Q: What is the target, and what does the binder start from? The two sequences are these.
Target, a four helix bundle protein from bacteria, possibly one domain of it: MSTFNDYRNLEVWQRAMGIAKEIYCLTKSFPPSELYGLTSQMRRATVSIPANIAEGWGRRYTAEFIRFLRQANGSRTELETHLLLSAKIGLSKQERIQPLLTELHILGKRLLRLERTLKQKKNS
Starting binder, a nanobody: EVQLVESGGGQVETGGSLRLSCQASGSISSITSIAWFRQRPGKEREFVATISLSVPMITYGSSVKGRFTISRDNAKSTVYLQMNSLKPEDTAVYYCYAALPKGESWGQGTQVTVSS

Here is the predicted structure of the unmutated complex.
């Protein structure tokens, strides 16, 4: 059993951190003209995902944790949109972003599953 | 430049296994990730699996998760795709793909045929 309250053992947090690292690697290749465009927006969105998971985990009440997980999922779909847009406008290749899109999809399913588990506990 | 050579393709019966290899040569220190894509007859190229060389991340396409495993040799020049529980729908040409900072490289492809 993991330590009693370490959010870093959450699968959703670990996946979000991996995605964030890959987004930083991807956006290093973007031209300087995007520094305050998609580079900035994608990095902000990807950092927000694990940050919201961690903050929600640290809250006292389960309802707060669920609310922050939903905020994390909002940032996930925002990042997905930025990835798709980056390919449409030629900043990224589809083959380069496809693994990230797949991982974002997996993360979304895991966030929903965690929310369902938390709702069951709340009813006790 | 980076060259990729696939091997390990062939014919196998349903339920069987194959191991594909992708050997990279040339300027391999520039590779950020290695992936497998496949093209089934009459279909568009489909993502199969990837292993990042820059972060500890492995990702699988939904159609192969749980059946296929991507791994790499400690010598850092070869990536493997272990394909288990093969089905006729896995019949395709399998391509190795390398992501580079400014570009990409593709292998020539290896045929995998899964018979009923």
């Amino acid at each position: 059993m993991s330590t009693f309250n370490d959010y870093r053992n959450l699968e959703v947090w670990q996946r979000a951190m991996g995605i964030a690292k890959e987004i930083y690697c991807l956006t290093k290749s973007f031209p300087p003209s995007e520094l305050y465009g998609l580079t900035s927006q994608m990095r902000r969105a990807t950092v927000s995902i694990p940050a919201n998971i961690a903050e929600g985990w640290g809250r006292r009440y389960t309802a707060e944790f669920i609310r922050f997980l939903r905020q994390a999922n909002g940032s996930r779909t925002e990042l997905e949109t930025h990835l798709l847009l980056s390919a449409k406008i030629g900043l990224s290749k589809q083959e380069r972003i496809q693994p990230l899109l797949t991982e974002l999809h997996i993360l979304g399913k895991r966030l929903l599953r965690l929310e369902r588990t938390l709702k069951q506990k709340k009813n006790s | 430049e980076v060259q990729l050579v696939e091997s390990g393709g062939g014919q196998v019966e349903t339920g069987g296994s194959l191991r594909l290899s992708c050997q990279a040569s040339g300027s391999i220190s520039s590779i950020t990730s290695i992936a497998w894509f496949r093209q089934r007859p009459g279909k568009e190229r489909e993502f199969v699996a990837t292993i990042s060389l820059s972060v500890p991340m492995i990702t699988y396409g939904s159609s192969v998760k749980g059946r296929f495993t991507i791994s790499r040799d400690n010598a850092k020049s070869t990536v493997y795709l272990q394909m288990n529980s093969l089905k006729p729908e896995d019949t395709a040409v399998y391509y190795c793909y390398a992501a580079l900072p400014k570009g990409e490289s593709w292998g020539q492809g290896t045929q995998v045929t899964v018979s009923s």

A: The site is mostly helical. One stretch offers G18, K21, E22, C25 and S29; another runs from E95 to I106, with K93 in the loop just before it. It mixes charged side chains with small greasy patches. Binder residues are counted straight along the chain, not by an antibody scheme. Every structure and every binding effect discussed here is computed, and nothing has been measured. The model cannot place the starting binder reliably.

Q: Take that starting binder as the incumbent. The first step pairs I34M in CDR1 with P101D in CDR3. Weaker or stronger?

A: Weaker, by prediction, so the incumbent stays. Neither the old pair nor the new one has a trustworthy placement, so the contacts can't say why, or which change matters.

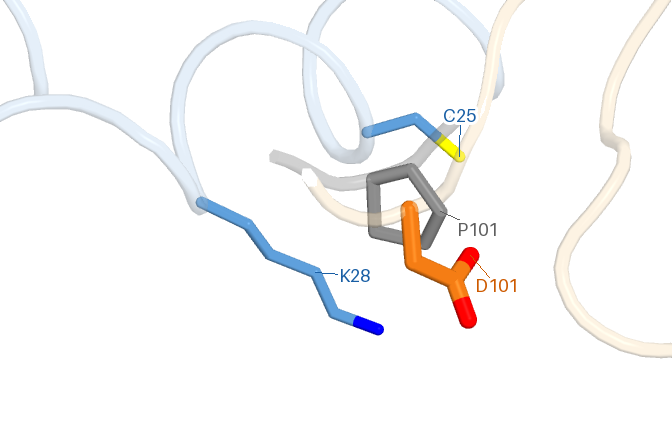
P101D near target residues C25 and K28, with the old side chain gray, the new one orange and the target blue; the old binder is laid onto the new pose. Throughout, dashed lines are the polar contacts of just the one model drawn; some don't hold up in repeat predictions, and the text doesn't count them.

Q: True or false: V55S, in CDR2, would boost the incumbent's affinity for the target?

A: True; predicted affinity goes up, and V55S becomes part of the incumbent. The old valine has no reliable placement, and the new serine shows no lasting contact of its own. Perhaps a small polar side chain suits this charged surface better than a greasy one, but the contacts don't prove it.

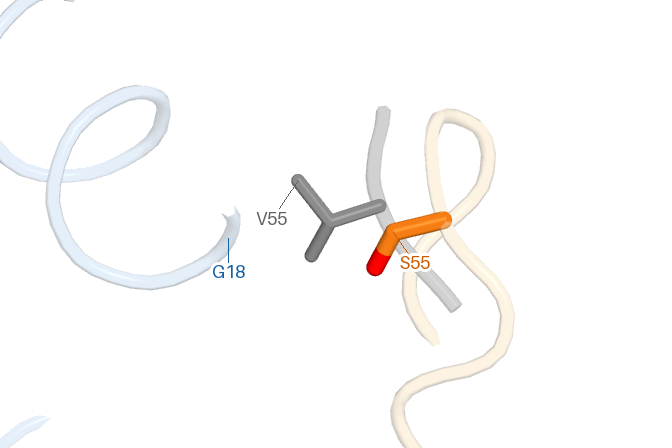
V55S near target residue G18, with the old binder laid onto the new pose.

Q: Next, T59A in CDR2 together with Y97D in CDR3. Does the pair disrupt the binder's association with the target?

A: Yes, association is predicted to be badly disrupted, and the pair is dropped. In the incumbent, T59 rests against the target's T102 and E103 and hydrogen-bonds to E103, while Y97 lies against R96. With both changed, the reliable placement is gone. Alanine is too small to replace threonine's contacts, which may contribute, but the two changes can't be separated.

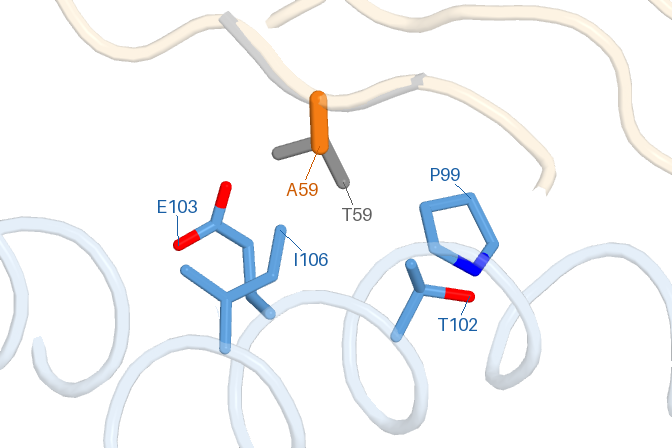
T59A near target residues P99, T102, E103 and I106, with the variant laid onto the earlier design's pose.

Q: Sort L100A plus P101R, neighbors in CDR3, into one of three bins: stronger binder, weaker binder, or no change.

A: No change is predicted, so the incumbent stands. L100 only grazes the target's C25, and P101 makes slight contact with C25, K28 and S29. Afterwards A100 has no lasting contact and R101 just brushes S29, while the binder's S55 picks up a hydrogen bond to E22. Little was held here, so little was probably lost.

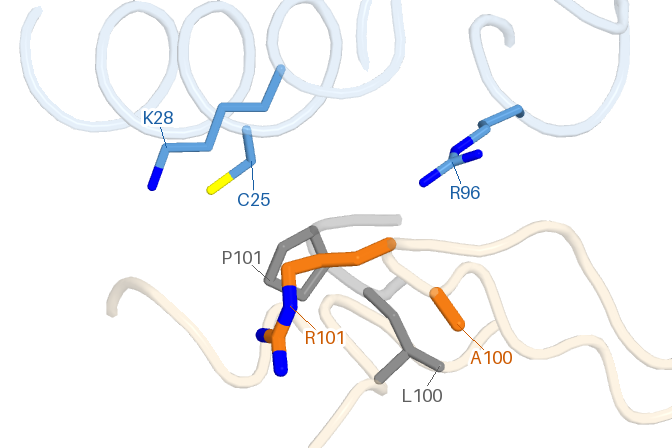
L100A and P101R near target residues C25, K28 and R96.

Q: K102Y, also in CDR3: weaker or stronger?

A: Weaker, the model expects, and K102 is kept. The lysine has no lasting target contact, yet with tyrosine the whole placement becomes unreliable. The bulkier aromatic ring may fit poorly, though no contact shows how.

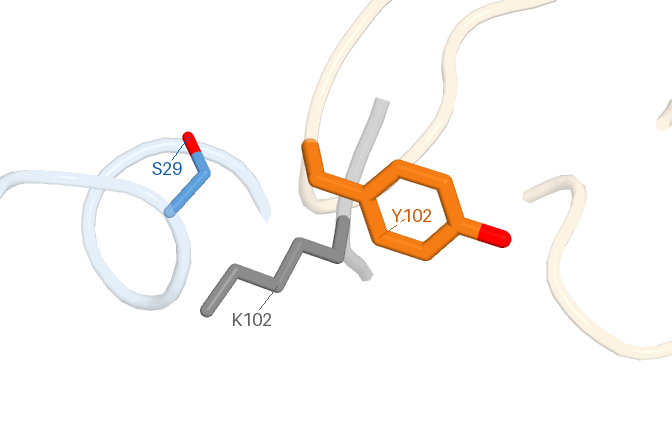
K102Y near target residue S29.

Q: True or false: Y97W, one aromatic for another in CDR3, would boost affinity?

A: False; predicted affinity drops sharply, and Y97 stays. Tyrosine lies against the target's R96, and with tryptophan that contact has no reliable replacement. Tryptophan is larger and lacks tyrosine's hydroxyl, so size or polarity could be at fault.

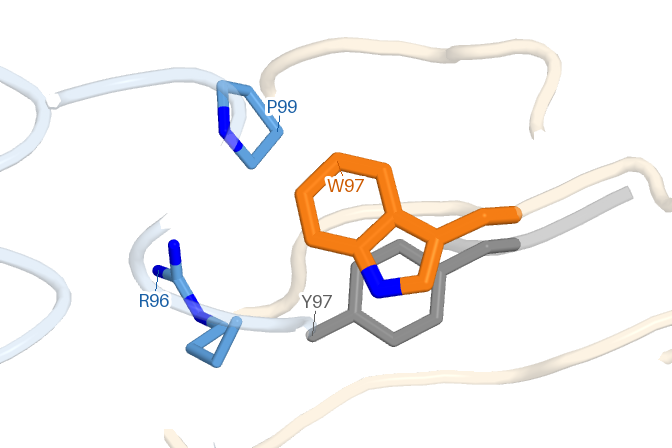
Y97W near target residues R96 and P99.

Q: Does T32Q, in CDR1, disrupt the association?

A: No, association is predicted to be strongly promoted, and Q32 joins the incumbent. T32 touches C25 and hydrogen-bonds to E22. Q32 keeps the touch on C25 but hydrogen-bonds to R96 instead, and the binder's S55 now bonds to E22. The likely gain is reach: glutamine's longer polar side chain engages R96 while E22 still has a partner.

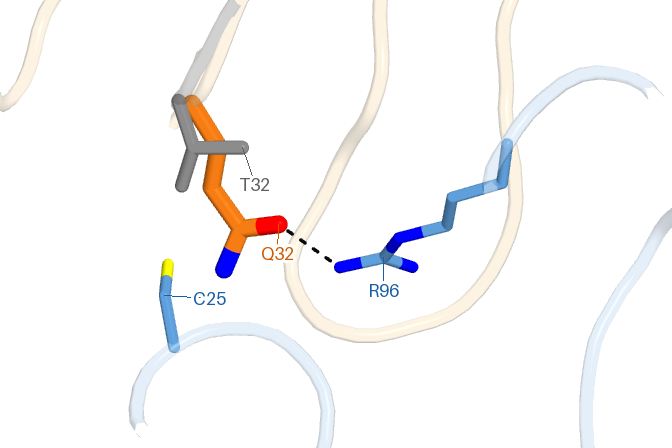
T32Q near target residues C25 and R96, with the old binder laid onto the new pose.

Q: Sort T50R in CDR2 with Y97M in CDR3: stronger, weaker, or no change?

A: No change, as predicted, so neither is adopted. T50 sits against P99; R50 keeps that and adds contact and a salt bridge with E22. But Y97, which lies against E95 and R96, gives way to a methionine that merely grazes E95, and the binder's M57 loses its contact with E22. The new salt bridge may be offset by those losses.

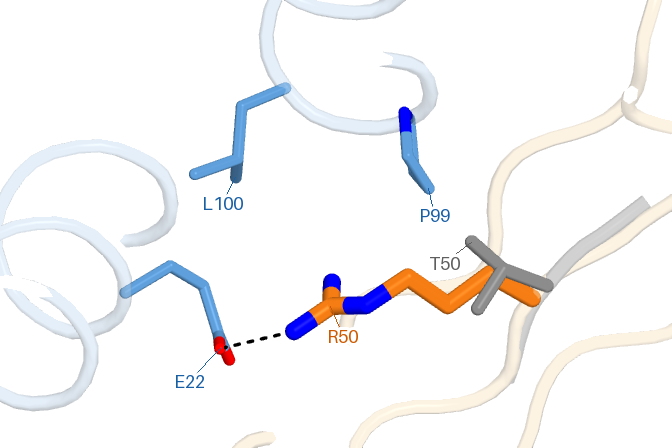
T50R near target residues E22, P99 and L100.

Q: E104L, toward the end of CDR3: weaker or stronger?

A: Weaker, by prediction, and E104 stays. The glutamate sits near the target's E95, a clash of like charges. Leucine removes that and rests on K93 and R96, and the binder's Y97 gains a hydrogen bond to the backbone of E95. Those contacts look favorable, so they don't explain the result; a greasy side chain among charges may simply be a poor match.

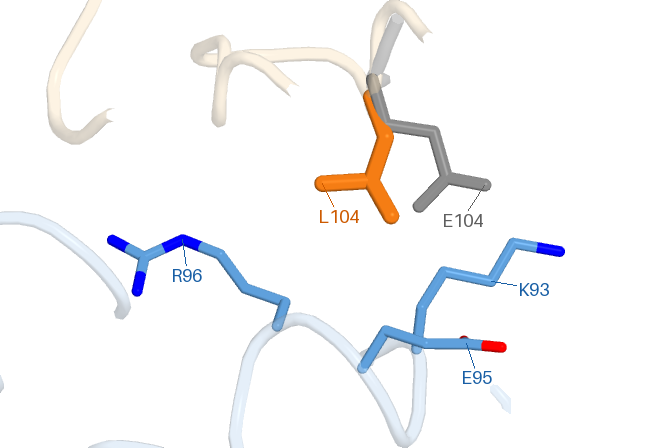
E104L near target residues K93, E95 and R96.

Q: True or false: L100I, a subtle reshaping in CDR3, would boost affinity?

A: False; predicted affinity stays level, and L100 is retained. Its backbone hydrogen bond to R96 disappears and I100 has no lasting contact, while the binder's E104 now leans on K93. One may roughly compensate for the other.

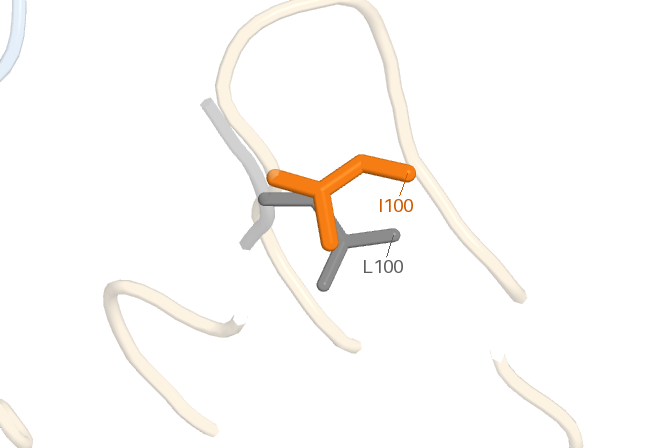
L100I, with no target residue close enough to be drawn.

Q: Does S54D, in CDR2, disrupt the association?

A: Yes, severely, according to the prediction, so S54 remains. Its backbone hydrogen bond to K21 survives the change, and D54 also presses on C25. The contacts alone therefore don't account for the loss. One plausible cost is placing a charged side chain against C25, with the acidic E22 nearby.

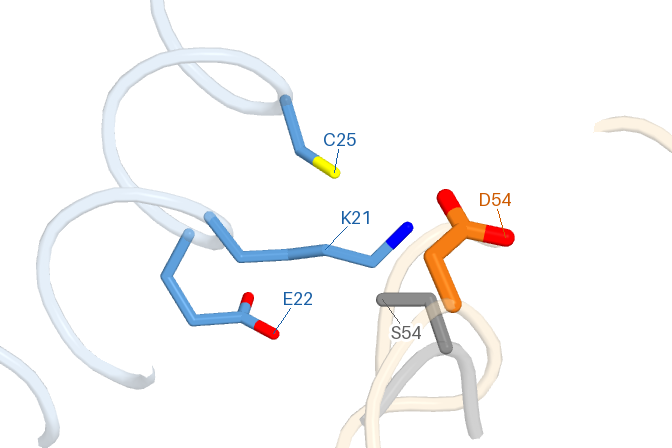
S54D near target residues K21, E22 and C25.

Q: Sort A99Q, in CDR3, into a bin: stronger, weaker, or no change.

A: Much weaker, by prediction, and A99 stays. Both alanine and glutamine lie against R96, and the binder's E104 even gains a salt bridge with K93. What goes missing is Q32's hydrogen bond to R96. The larger side chain at 99 may interfere with that partnership.

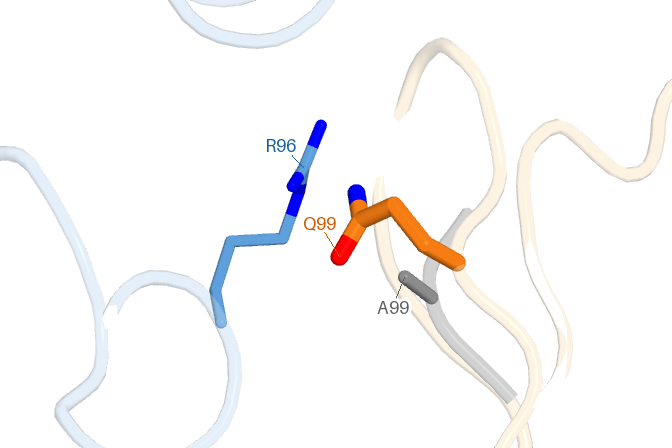
A99Q near target residue R96.

Q: T59V in CDR2 with E104D in CDR3: weaker or stronger?

A: Stronger, the model predicts, and both enter the incumbent. V59 keeps threonine's contact with T102 and E103 but gives up the hydrogen bond to E103. D104 touches K93 and forms a salt bridge with it, despite staying close to the like-charged E95. That salt bridge is a likely contributor, but the two changes aren't tested apart.

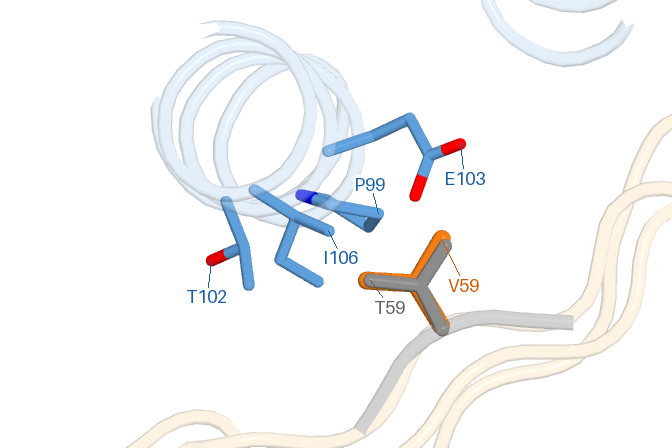
T59V near target residues P99, T102, E103 and I106.

Q: True or false: V59I with D104N would boost affinity?

A: False; predicted affinity falls steeply, and both are rejected. I59 holds T102 and E103 and reaches P99 as well. N104, being uncharged, loses the salt bridge and only skims K93, and the binder's M57 lets go of L100. The lost charge pairing is a reasonable suspect, though isoleucine's extra bulk can't be cleared.

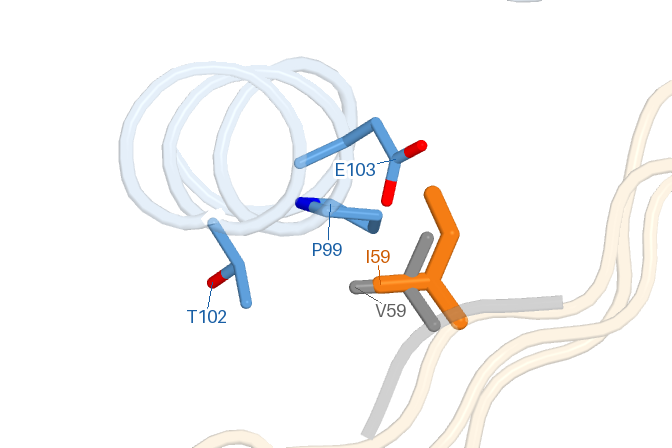
V59I near target residues P99, T102 and E103.

Q: Does S54V in CDR2, paired with P101D in CDR3, disrupt the association?

A: No, association is predicted to improve, and both are carried forward. S54 gives up its backbone hydrogen bond to K21, but V54 lies against K21 and C25. P101 loses a backbone hydrogen bond to S29, leaving D101 with only a light touch there. Valine's greasy surface against C25 may help, though the credit can't be divided.

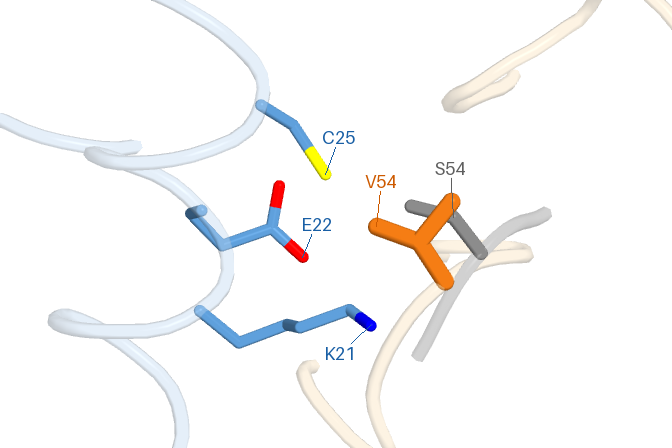
S54V near target residues K21, E22 and C25.

Q: Sort S55G with V59M, both in CDR2: stronger, weaker, or no change?

A: Much weaker, by prediction; the incumbent keeps S55 and V59. S55 touches K21 and hydrogen-bonds to E22, and V59 covers T102 and E103. Neither replacement has a reliable placement. Glycine has no side chain to bond to E22, which may matter, but methionine's part is unknown.

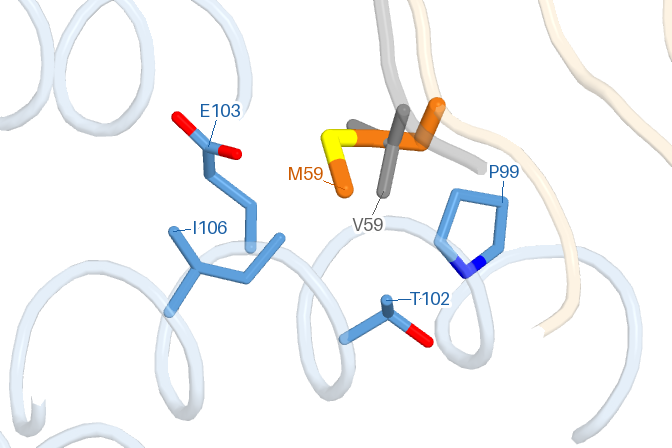
V59M near target residues P99, T102, E103 and I106.

Q: S55H, on its own: weaker or stronger?

A: Far weaker, the prediction says, so S55 stays. Serine's contact with K21 and hydrogen bond to E22 have no dependable counterpart once histidine is there. The bigger ring may not fit where a small hydroxyl does.

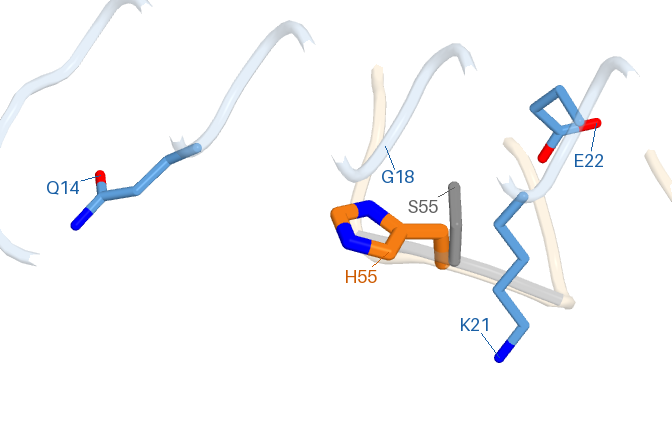
S55H near target residues Q14, G18, K21 and E22.

Q: Which design is best overall, then?

A: The incumbent after S54V and P101D, which also carries V55S, T32Q, T59V and E104D. It is predicted to bind far better than the starting binder, and its placement is now confident.
Best design: EVQLVESGGGQVETGGSLRLSCQASGSISSIQSIAWFRQRPGKEREFVATISLVSPMIVYGSSVKGRFTISRDNAKSTVYLQMNSLKPEDTAVYYCYAALDKGDSWGQGTQVTVSS

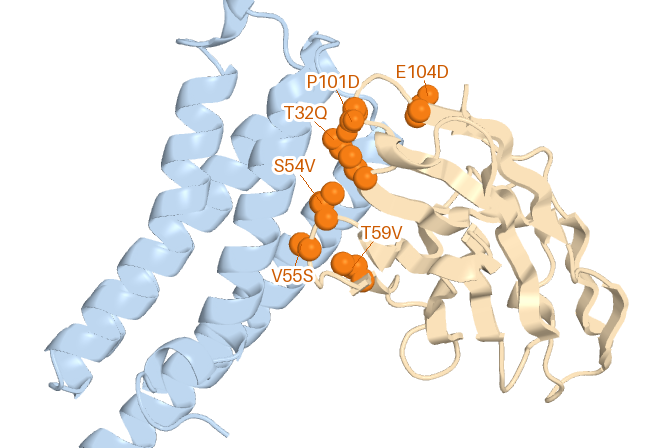
The whole final complex, target pale blue and binder pale orange, with side chains that differ from the start as orange spheres.

Q: What does this target want from a binder?

A: The predictions favor small or medium side chains in CDR2 and well-placed polar groups around them. Position 55 wants serine, facing K21 and E22; valine and histidine each fare worse there. Position 54 seems to suit valine against K21 and C25, though it arrived with P101D; aspartate is best avoided. Position 59 appears to want a compact side chain, threonine or valine, against T102 and E103; alanine, isoleucine and methionine all sit in losing pairs, so the doubt remains.

In CDR1, glutamine at 32 is favored for its hydrogen bond to R96. In CDR3, keep tyrosine at 97, since tryptophan alone does badly, and keep alanine at 99, where glutamine is costly. Position 104 favors an acid facing K93, probably aspartate; leucine is worse, and asparagine fails in company with V59I. Position 100 tolerates change, tyrosine at 102 is unwelcome, and position 101 gives no clear lesson, because P101D appears in both a losing and a winning pair.